# Side-chain replacements in a nanobody against a selenoprotein W-related protein

The nanobody covers a patch of its target, a selenoprotein W-related protein, where a cysteine-bearing loop runs into the start of a helix. Proline, cysteine and glycine form the middle of the patch, while arginine, lysine and tyrosine side chains offer charges and hydrogen bonds around it. All structures and binding effects described here are computed predictions, not measurements.

Target sequence: MTTKIKIKYCVPCGYLAKAEEFKKALEEKGGEVELVEGDRGVFDVWVNDKLVFSKHEQGRYPEIEEITSKLP

Starting nanobody: QVQLVESGGGSVQAGGSLRLSCAASGSTSSLYTMGWFRQAPGKEREGVAALIRVFGTTYYANSVKGRFTVSLDNAKNTVYLQMNSLKPEDTALYYCAAVESDYAYWDDPEDYDYWGQGTQVTVSA

A model of the two together, with the target as the first chain:
Amino acid sequence: MTTKIKIKYCVPCGYLAKAEEFKKALEEKGGEVELVEGDRGVFDVWVNDKLVFSKHEQGRYPEIEEITSKLP
Amino acid sequence: QVQLVESGGGSVQAGGSLRLSCAASGSTSSLYTMGWFRQAPGKEREGVAALIRVFGTTYYANSVKGRFTVSLDNAKNTVYLQMNSLKPEDTALYYCAAVESDYAYWDDPEDYDYWGQGTQVTVSA
């Protein structure tokens, strides 16, 4: 079954490069990745509709391993 | 504290080129975004271009895409704006700006903490 991943991120804040880095890495692991525009300061990652990382909560970007470890 | 000093403005014919420089000094290591704004007489200050230092990502106003290029020399803490194919509509006072916050919108002047005094660019028909 294909893992569905959503990355919601603030486009005018400059997070696109990070979001695309994650999209590429997660697609290489077989994930289906959707990039969605988020509000100011947002960088949130959802795996199968469950939030697994929030920049707002953590005060930083995730490491890719923090997301891949949450894949089924 | 950060100080920003612009240079490189001047007068040029339509179709010409200019390169603006913005030298940053002081506590510059924490700057997240450096950008260029411009203000023509009777108009509001508008975002022109910006660079996200940690990623190298660049943003441009639609009116300058393909003609202007923003770049950074990290060794000199200097951001540049290469302006090609200049038009009379590009005539304005150009400001360098910078901010430490990683949640600032690149084109929102209210989000920027540090500003230069500006350098005039005049493009004649």

Residues are numbered sequentially along each chain, not by an antibody scheme. The binder meets the target with Tyr32 in CDR1, with Ile52, Phe55 and Tyr59 in CDR2, and with Asp102, Tyr103, Tyr105, Trp106 and Asp111 in CDR3. Each mutant is made from the best design so far, called the template, and compared with it.

Mutant 1. Y59G, D102A and Y103A cut back three binder side chains. Tyr59 hydrogen-bonds to the backbone of target Val11 and Gly14, Asp102 forms a salt bridge with target Lys55, and Tyr103 lies against target Arg40. For this combination, the predicted binding verdict is unfavorable, and the template stays. The mutant cannot be placed reliably on the target. Lost side-chain contacts are a likely cause, but no single replacement can be blamed.

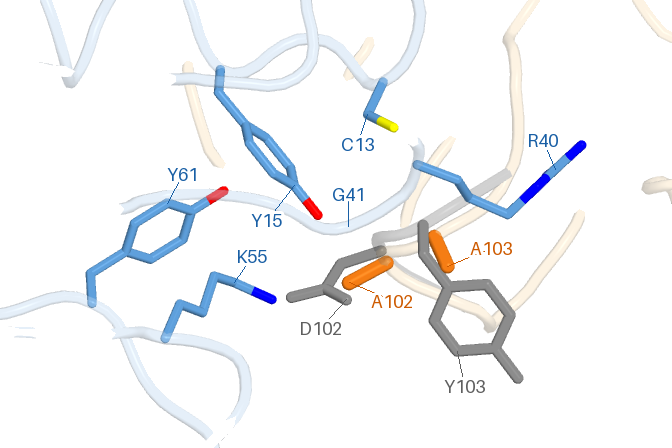
Y103A and D102A, laid onto the template's pose, with old side chains in gray, new ones in orange, and target residues including Tyr15, Arg40 and Lys55 in blue. Here and below, any dashes link polar atoms that lie close in one sampled model; the description keeps to bonds found in a majority of the models.

Mutant 2. M34L, T57S and D113K alter one position in each CDR. Binder Thr57 grazes target Ala17, while Met34 and Asp113 have no lasting contact with the target. Together, the replacements are expected to make the nanobody bind about as before, and they are not kept. Ser57 still grazes Ala17, and Leu34 and Lys113 gain no partner, which fits the neutral result.

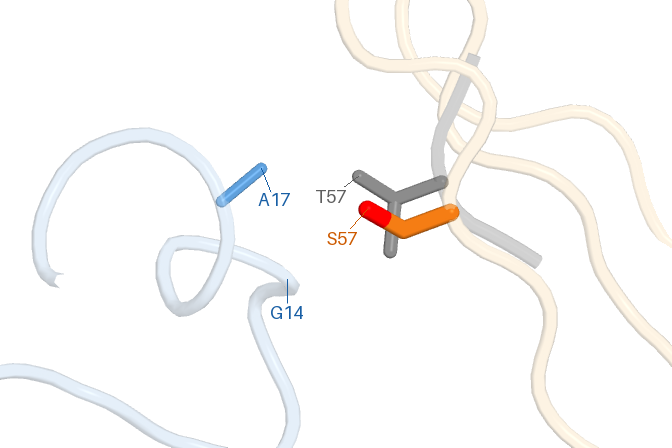
T57S beside target Gly14 and Ala17.

Mutant 3. Y105R replaces the binder ring that rests on target Cys10, Pro12, Cys13 and Arg40. It makes predicted binding weaker and is dropped. The new contacts are uncertain, but arginine probably covers the proline and cysteines less well than an aromatic ring does, and it would bring a positive charge close to Arg40.

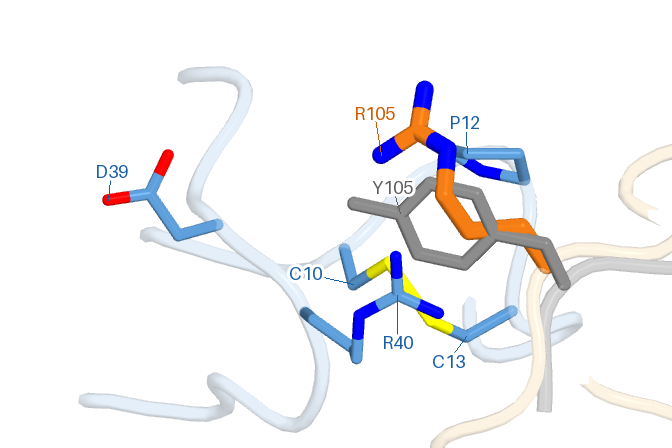
Y105R with target Cys10, Pro12, Cys13, Asp39 and Arg40.

Mutant 4. T57S, now alone, removes a methyl group from the binder residue at the edge of target Ala17. The variant shows reduced binding in the prediction, so the template is unchanged. No dependable bound structure emerges, and so light an original contact does not explain the loss.

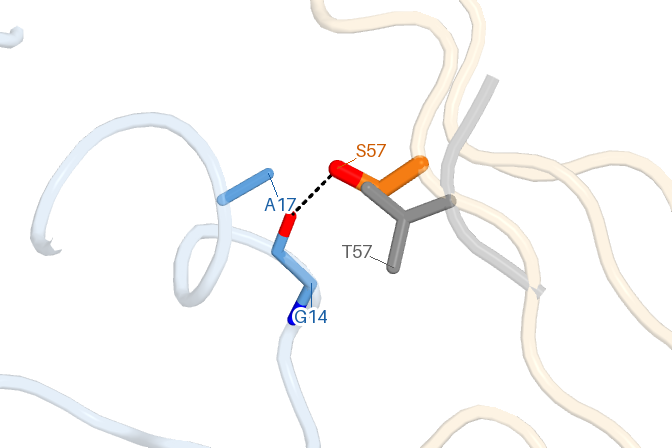
T57S near target Gly14 and Ala17.

Mutant 5. V54P changes a CDR2 valine that has no steady partner on the target. The computed verdict on binding is unfavorable, and valine stays. The mutant's position on the target is unresolved. Proline restricts the backbone and removes its amide hydrogen, so it may distort the loop that presents the neighboring Phe55.

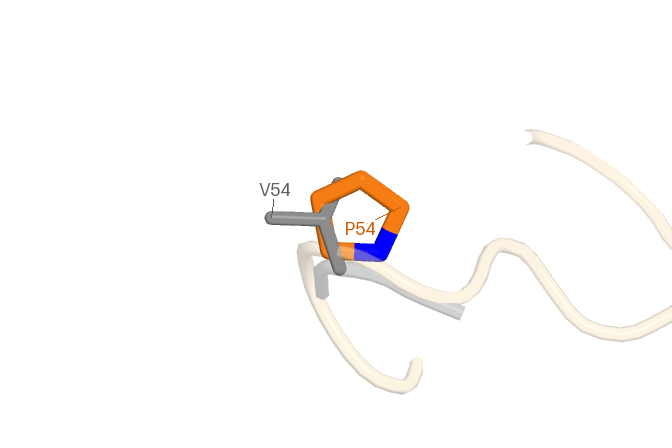
V54P, with no target residue close enough to be drawn.

Mutant 6. Y32T shortens the CDR1 side chain that hydrogen-bonds to target Tyr61. The replacement is predicted to make the nanobody bind worse and is set aside. The model gives no trustworthy view of the new contacts. Threonine keeps a hydroxyl group, but presumably lacks the reach and surface of tyrosine.

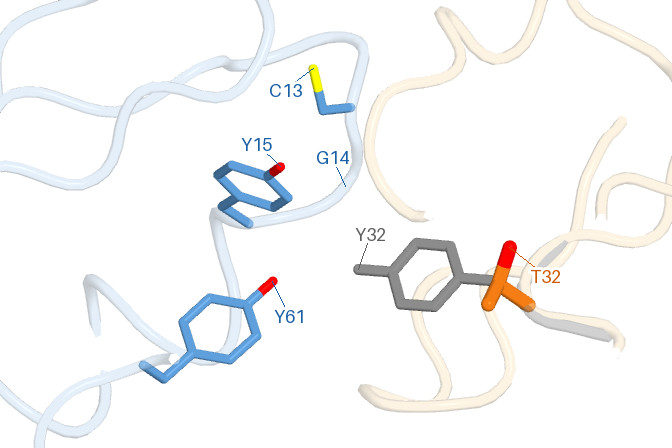
Y32T, laid onto the template's pose, with target Cys13, Gly14, Tyr15 and Tyr61.

Mutant 7. I52M exchanges a branched binder side chain, which lies against target Gly14, for a flexible one. It leaves modelled binding about the same, so isoleucine remains. Met52 also lies against Gly14, suggesting that either nonpolar shape can supply this contact.

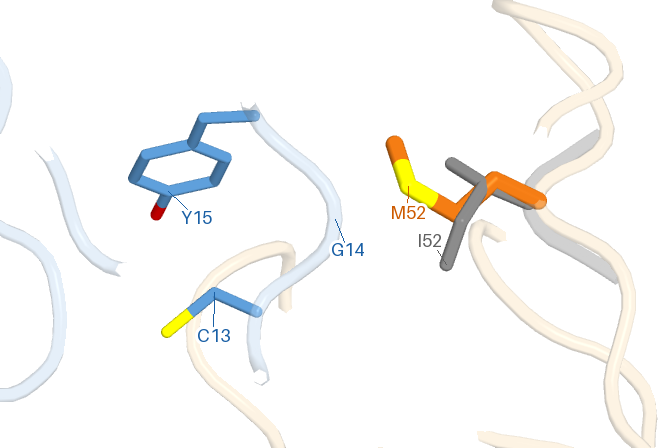
I52M with target Cys13, Gly14 and Tyr15.

Mutant 8. F55L replaces the CDR2 ring that leans on Ala17 and Lys18 of the target helix. The variant shows reduced predicted binding and is not carried forward. Its bound arrangement is uncertain. Leucine is also hydrophobic, so the size or flat face of phenylalanine probably matters here.

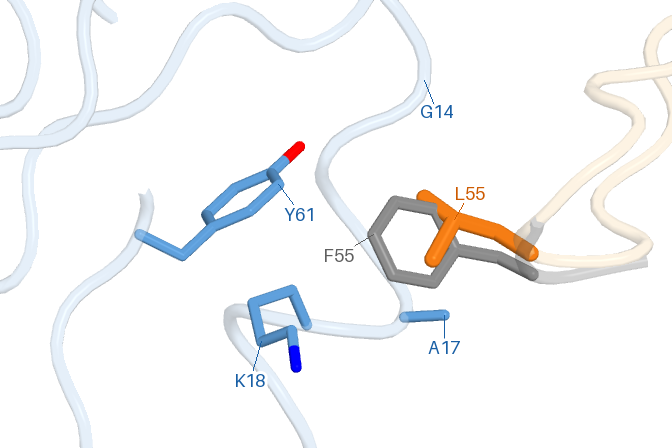
F55L with target Gly14, Ala17, Lys18 and Tyr61.

Mutant 9. T33S, D107S and D113K change three binder residues, none of which touches the target consistently. The predicted binding verdict is strongly favorable, and this mutant becomes the template. The new residues make no steady target contact either, but the interface shifts: binder Tyr32 trades its hydrogen bond to target Tyr61 for one to the backbone of target Cys13, and binder Asp102 now bonds to Tyr61. The gain may therefore come from how the loops settle. It belongs to the group, since no mutant tests any of these replacements alone.

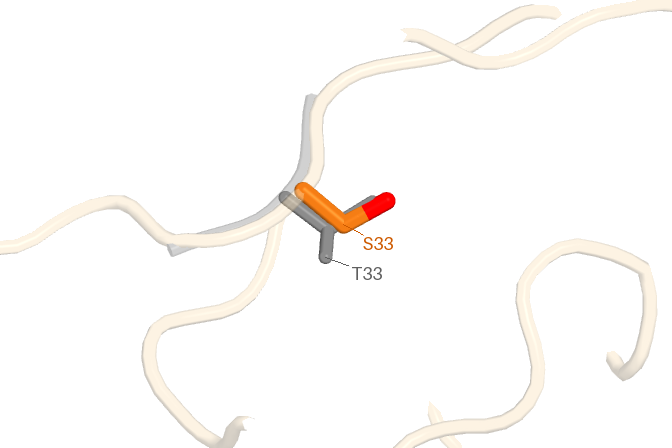
T33S, with no target residue near enough to appear.

Mutant 10. S33A removes the hydroxyl from the binder's new Ser33, which has no regular contact with the target. This is expected to make the nanobody bind far worse, and serine is retained. Ala33 has no steady contact either, so contacts do not explain the drop. Serine may help organize CDR1 from within, although this comparison does not show that it outperforms the original threonine.

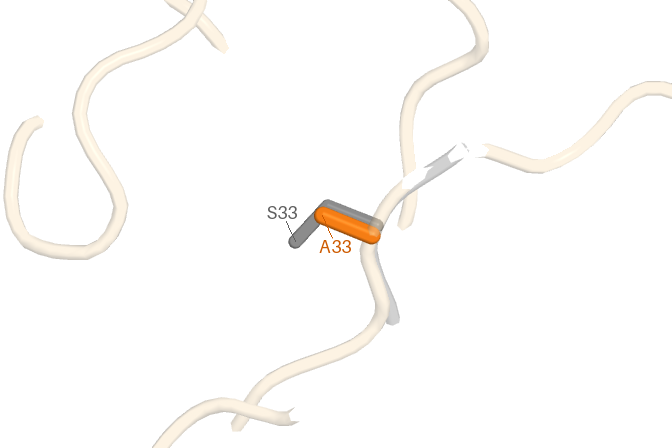
S33A, with no target residue within drawing range.

Mutant 11. Y32W, Y105W and D111G enlarge two binder rings and remove a charge. Tyr32 bonds to the backbone of target Cys13, Tyr105 covers the patch around target Pro12, and Asp111 forms a salt bridge with target Arg40. The set makes computed binding much weaker and is discarded. No reliable complex is obtained. Glycine cannot form the salt bridge and the tryptophans may crowd their sites, but these effects cannot be separated.

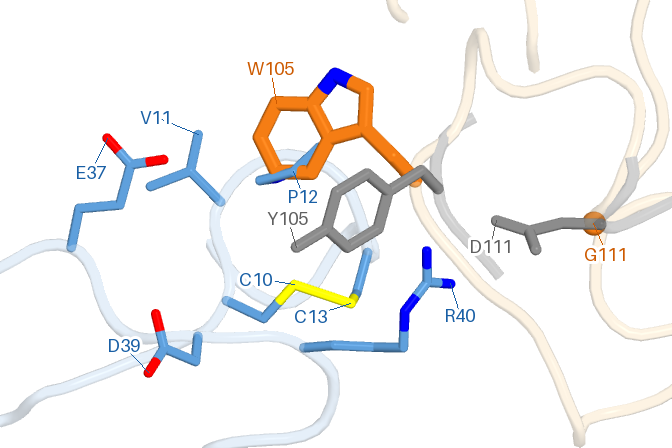
Y105W and D111G, laid onto the template's pose, with target residues including Cys10, Pro12, Cys13 and Arg40.

Mutant 12. A104P alters a CDR3 alanine that brushes target Pro12, Cys13 and Arg40. The variant shows greatly reduced binding in the model, and the template stands. Its placement on the target is unclear. Proline may bend a stretch whose backbone is itself part of the interface, since binder Tyr103 and Trp106 both bond to the target through their main chain.

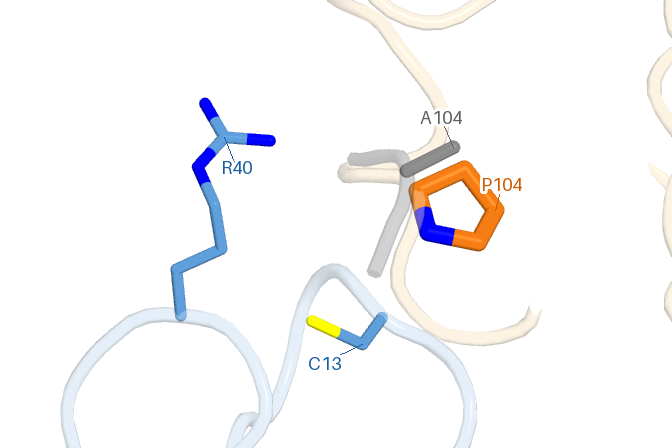
A104P, laid onto the template's pose, with target Cys13 and Arg40.

Mutant 13. Y103E puts an acid in place of a binder ring. In the current template, Tyr103 lies against target Arg40, Gly41 and His56, hydrogen-bonds to His56, and bonds through its backbone to Arg40. The modelled binding verdict is favorable, and Y103E joins the template. Glu103 keeps the backbone bond and the Gly41 contact but no longer engages His56. Its negative charge plausibly suits the neighborhood of target Arg40 and Lys55, although no new salt bridge appears.

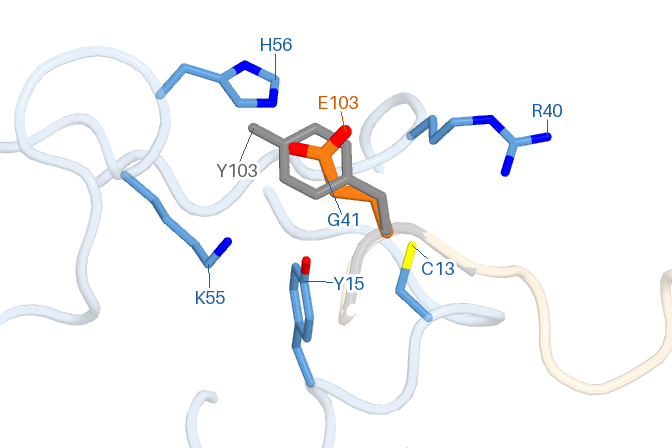
Y103E with target residues including Arg40, Gly41, Lys55 and His56.

Mutant 14. T57S is applied to the current template, where binder Thr57 lightly touches target Gly14 and Ala17. It is predicted to make the nanobody bind better and is carried forward. Ser57 only grazes Ala17, binder Ile52 leaves Gly14, and binder Tyr59 loses its hydrogen bonds to the target backbone. These losses do not explain the gain. The same replacement is unfavorable in mutant 4, so its effect appears to depend on the rest of the sequence.

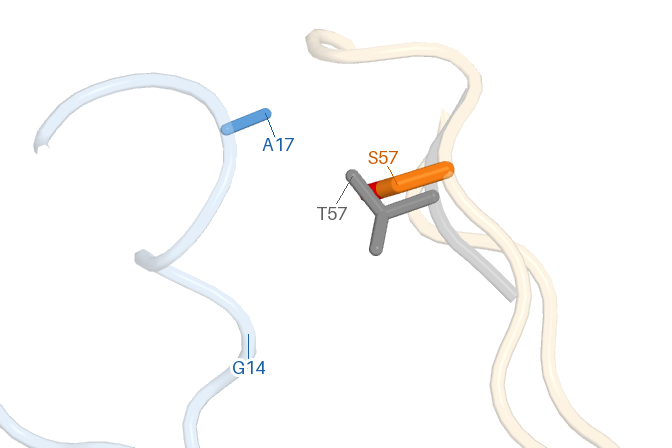
T57S alongside target Gly14 and Ala17.

Mutant 15. A104L, Y105V and W106V make a run of CDR3 aliphatic. Ala104 brushes target Pro12, Cys13 and Arg40, Tyr105 covers these and Cys10, and Trp106 rests on Pro12 and bonds to its backbone. The replacements make predicted binding weaker and are not adopted. Leu104 still only brushes the target, Val105 reaches just Pro12, and Val106 keeps the backbone bond while shifting its packing to Cys13. Binder Tyr59 also loses contact with target Gly14. Reduced aromatic coverage is a plausible cause, though the replacements are not tested separately.

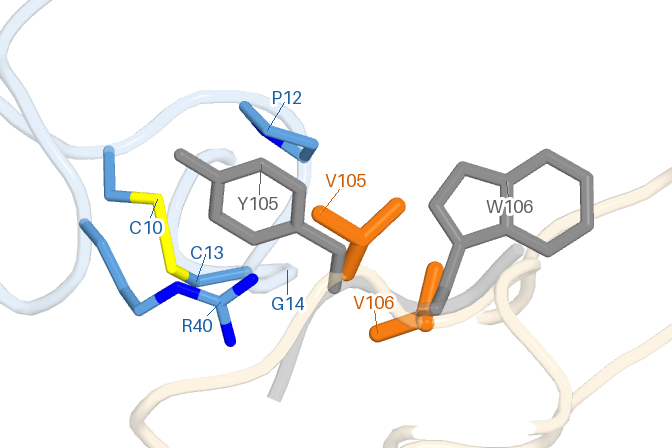
Y105V and W106V with target Cys10, Pro12, Cys13, Gly14 and Arg40.

Mutant 16. D102L swaps a binder acid for a nonpolar side chain of similar shape. Asp102 pairs with target Lys55, hydrogen-bonds to target Tyr61, and meets target Tyr15 through both packing and a backbone bond. The variant shows sharply reduced predicted binding, so aspartate stays. Leu102 keeps the backbone bond and lies against Lys55, and binder Ile52 regains contact with target Gly14. This packing apparently cannot make up for the lost salt bridge and the bond to Tyr61.

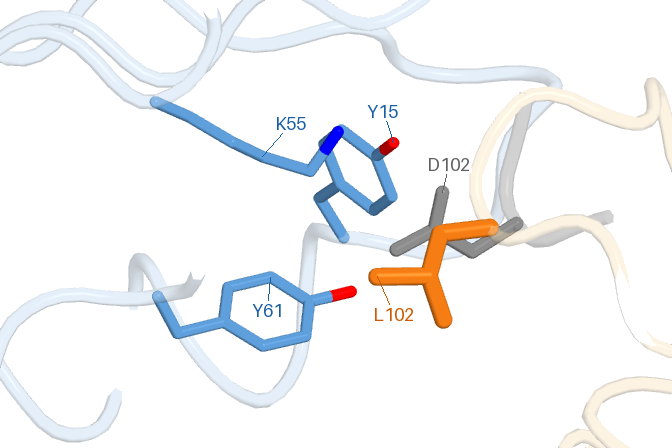
D102L with target Tyr15, Lys55 and Tyr61.

The best design is mutant 14, which carries T33S, T57S, Y103E, D107S and D113K. It is predicted to bind far better than the starting nanobody, and its interface is modelled with confidence.

Final nanobody: QVQLVESGGGSVQAGGSLRLSCAASGSTSSLYSMGWFRQAPGKEREGVAALIRVFGSTYYANSVKGRFTVSLDNAKNTVYLQMNSLKPEDTALYYCAAVESDEAYWSDPEDYKYWGQGTQVTVSA

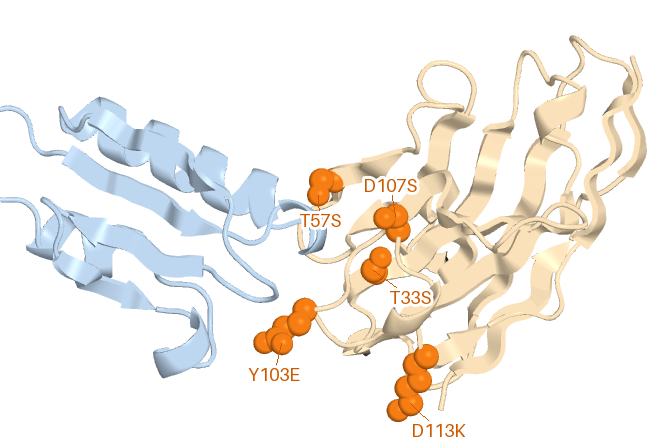
The whole final complex, with the target in pale blue, the binder in pale orange, and side chains that differ from the start as orange spheres.

The predictions favor a binder that meets this target's basic residues with acids and its nonpolar surface with rings. Binder Asp102, facing target Lys55 and Tyr61, is the clearest case for an acid. Glutamate is preferred to tyrosine at binder position 103, beside target Arg40, and binder Asp111 pairs with that arginine, though its contribution is not isolated. Among the binder's rings, Tyr105 covers the target's Cys10 to Cys13 segment, Phe55 lies along the helix, and Tyr32 reaches the Cys13 backbone. Binder Trp106 and Tyr59 add packing on target Pro12 and Gly14, respectively, but are tested only in combinations.

Outside these contacts, the predictions favor binder Ser33 together with Ser107 and Lys113, and Ser57 only in the background that also carries Glu103. They argue against proline at binder positions 54 and 104, alanine at 33, arginine at 105, leucine at 102, and smaller side chains in place of the rings at 32 and 55.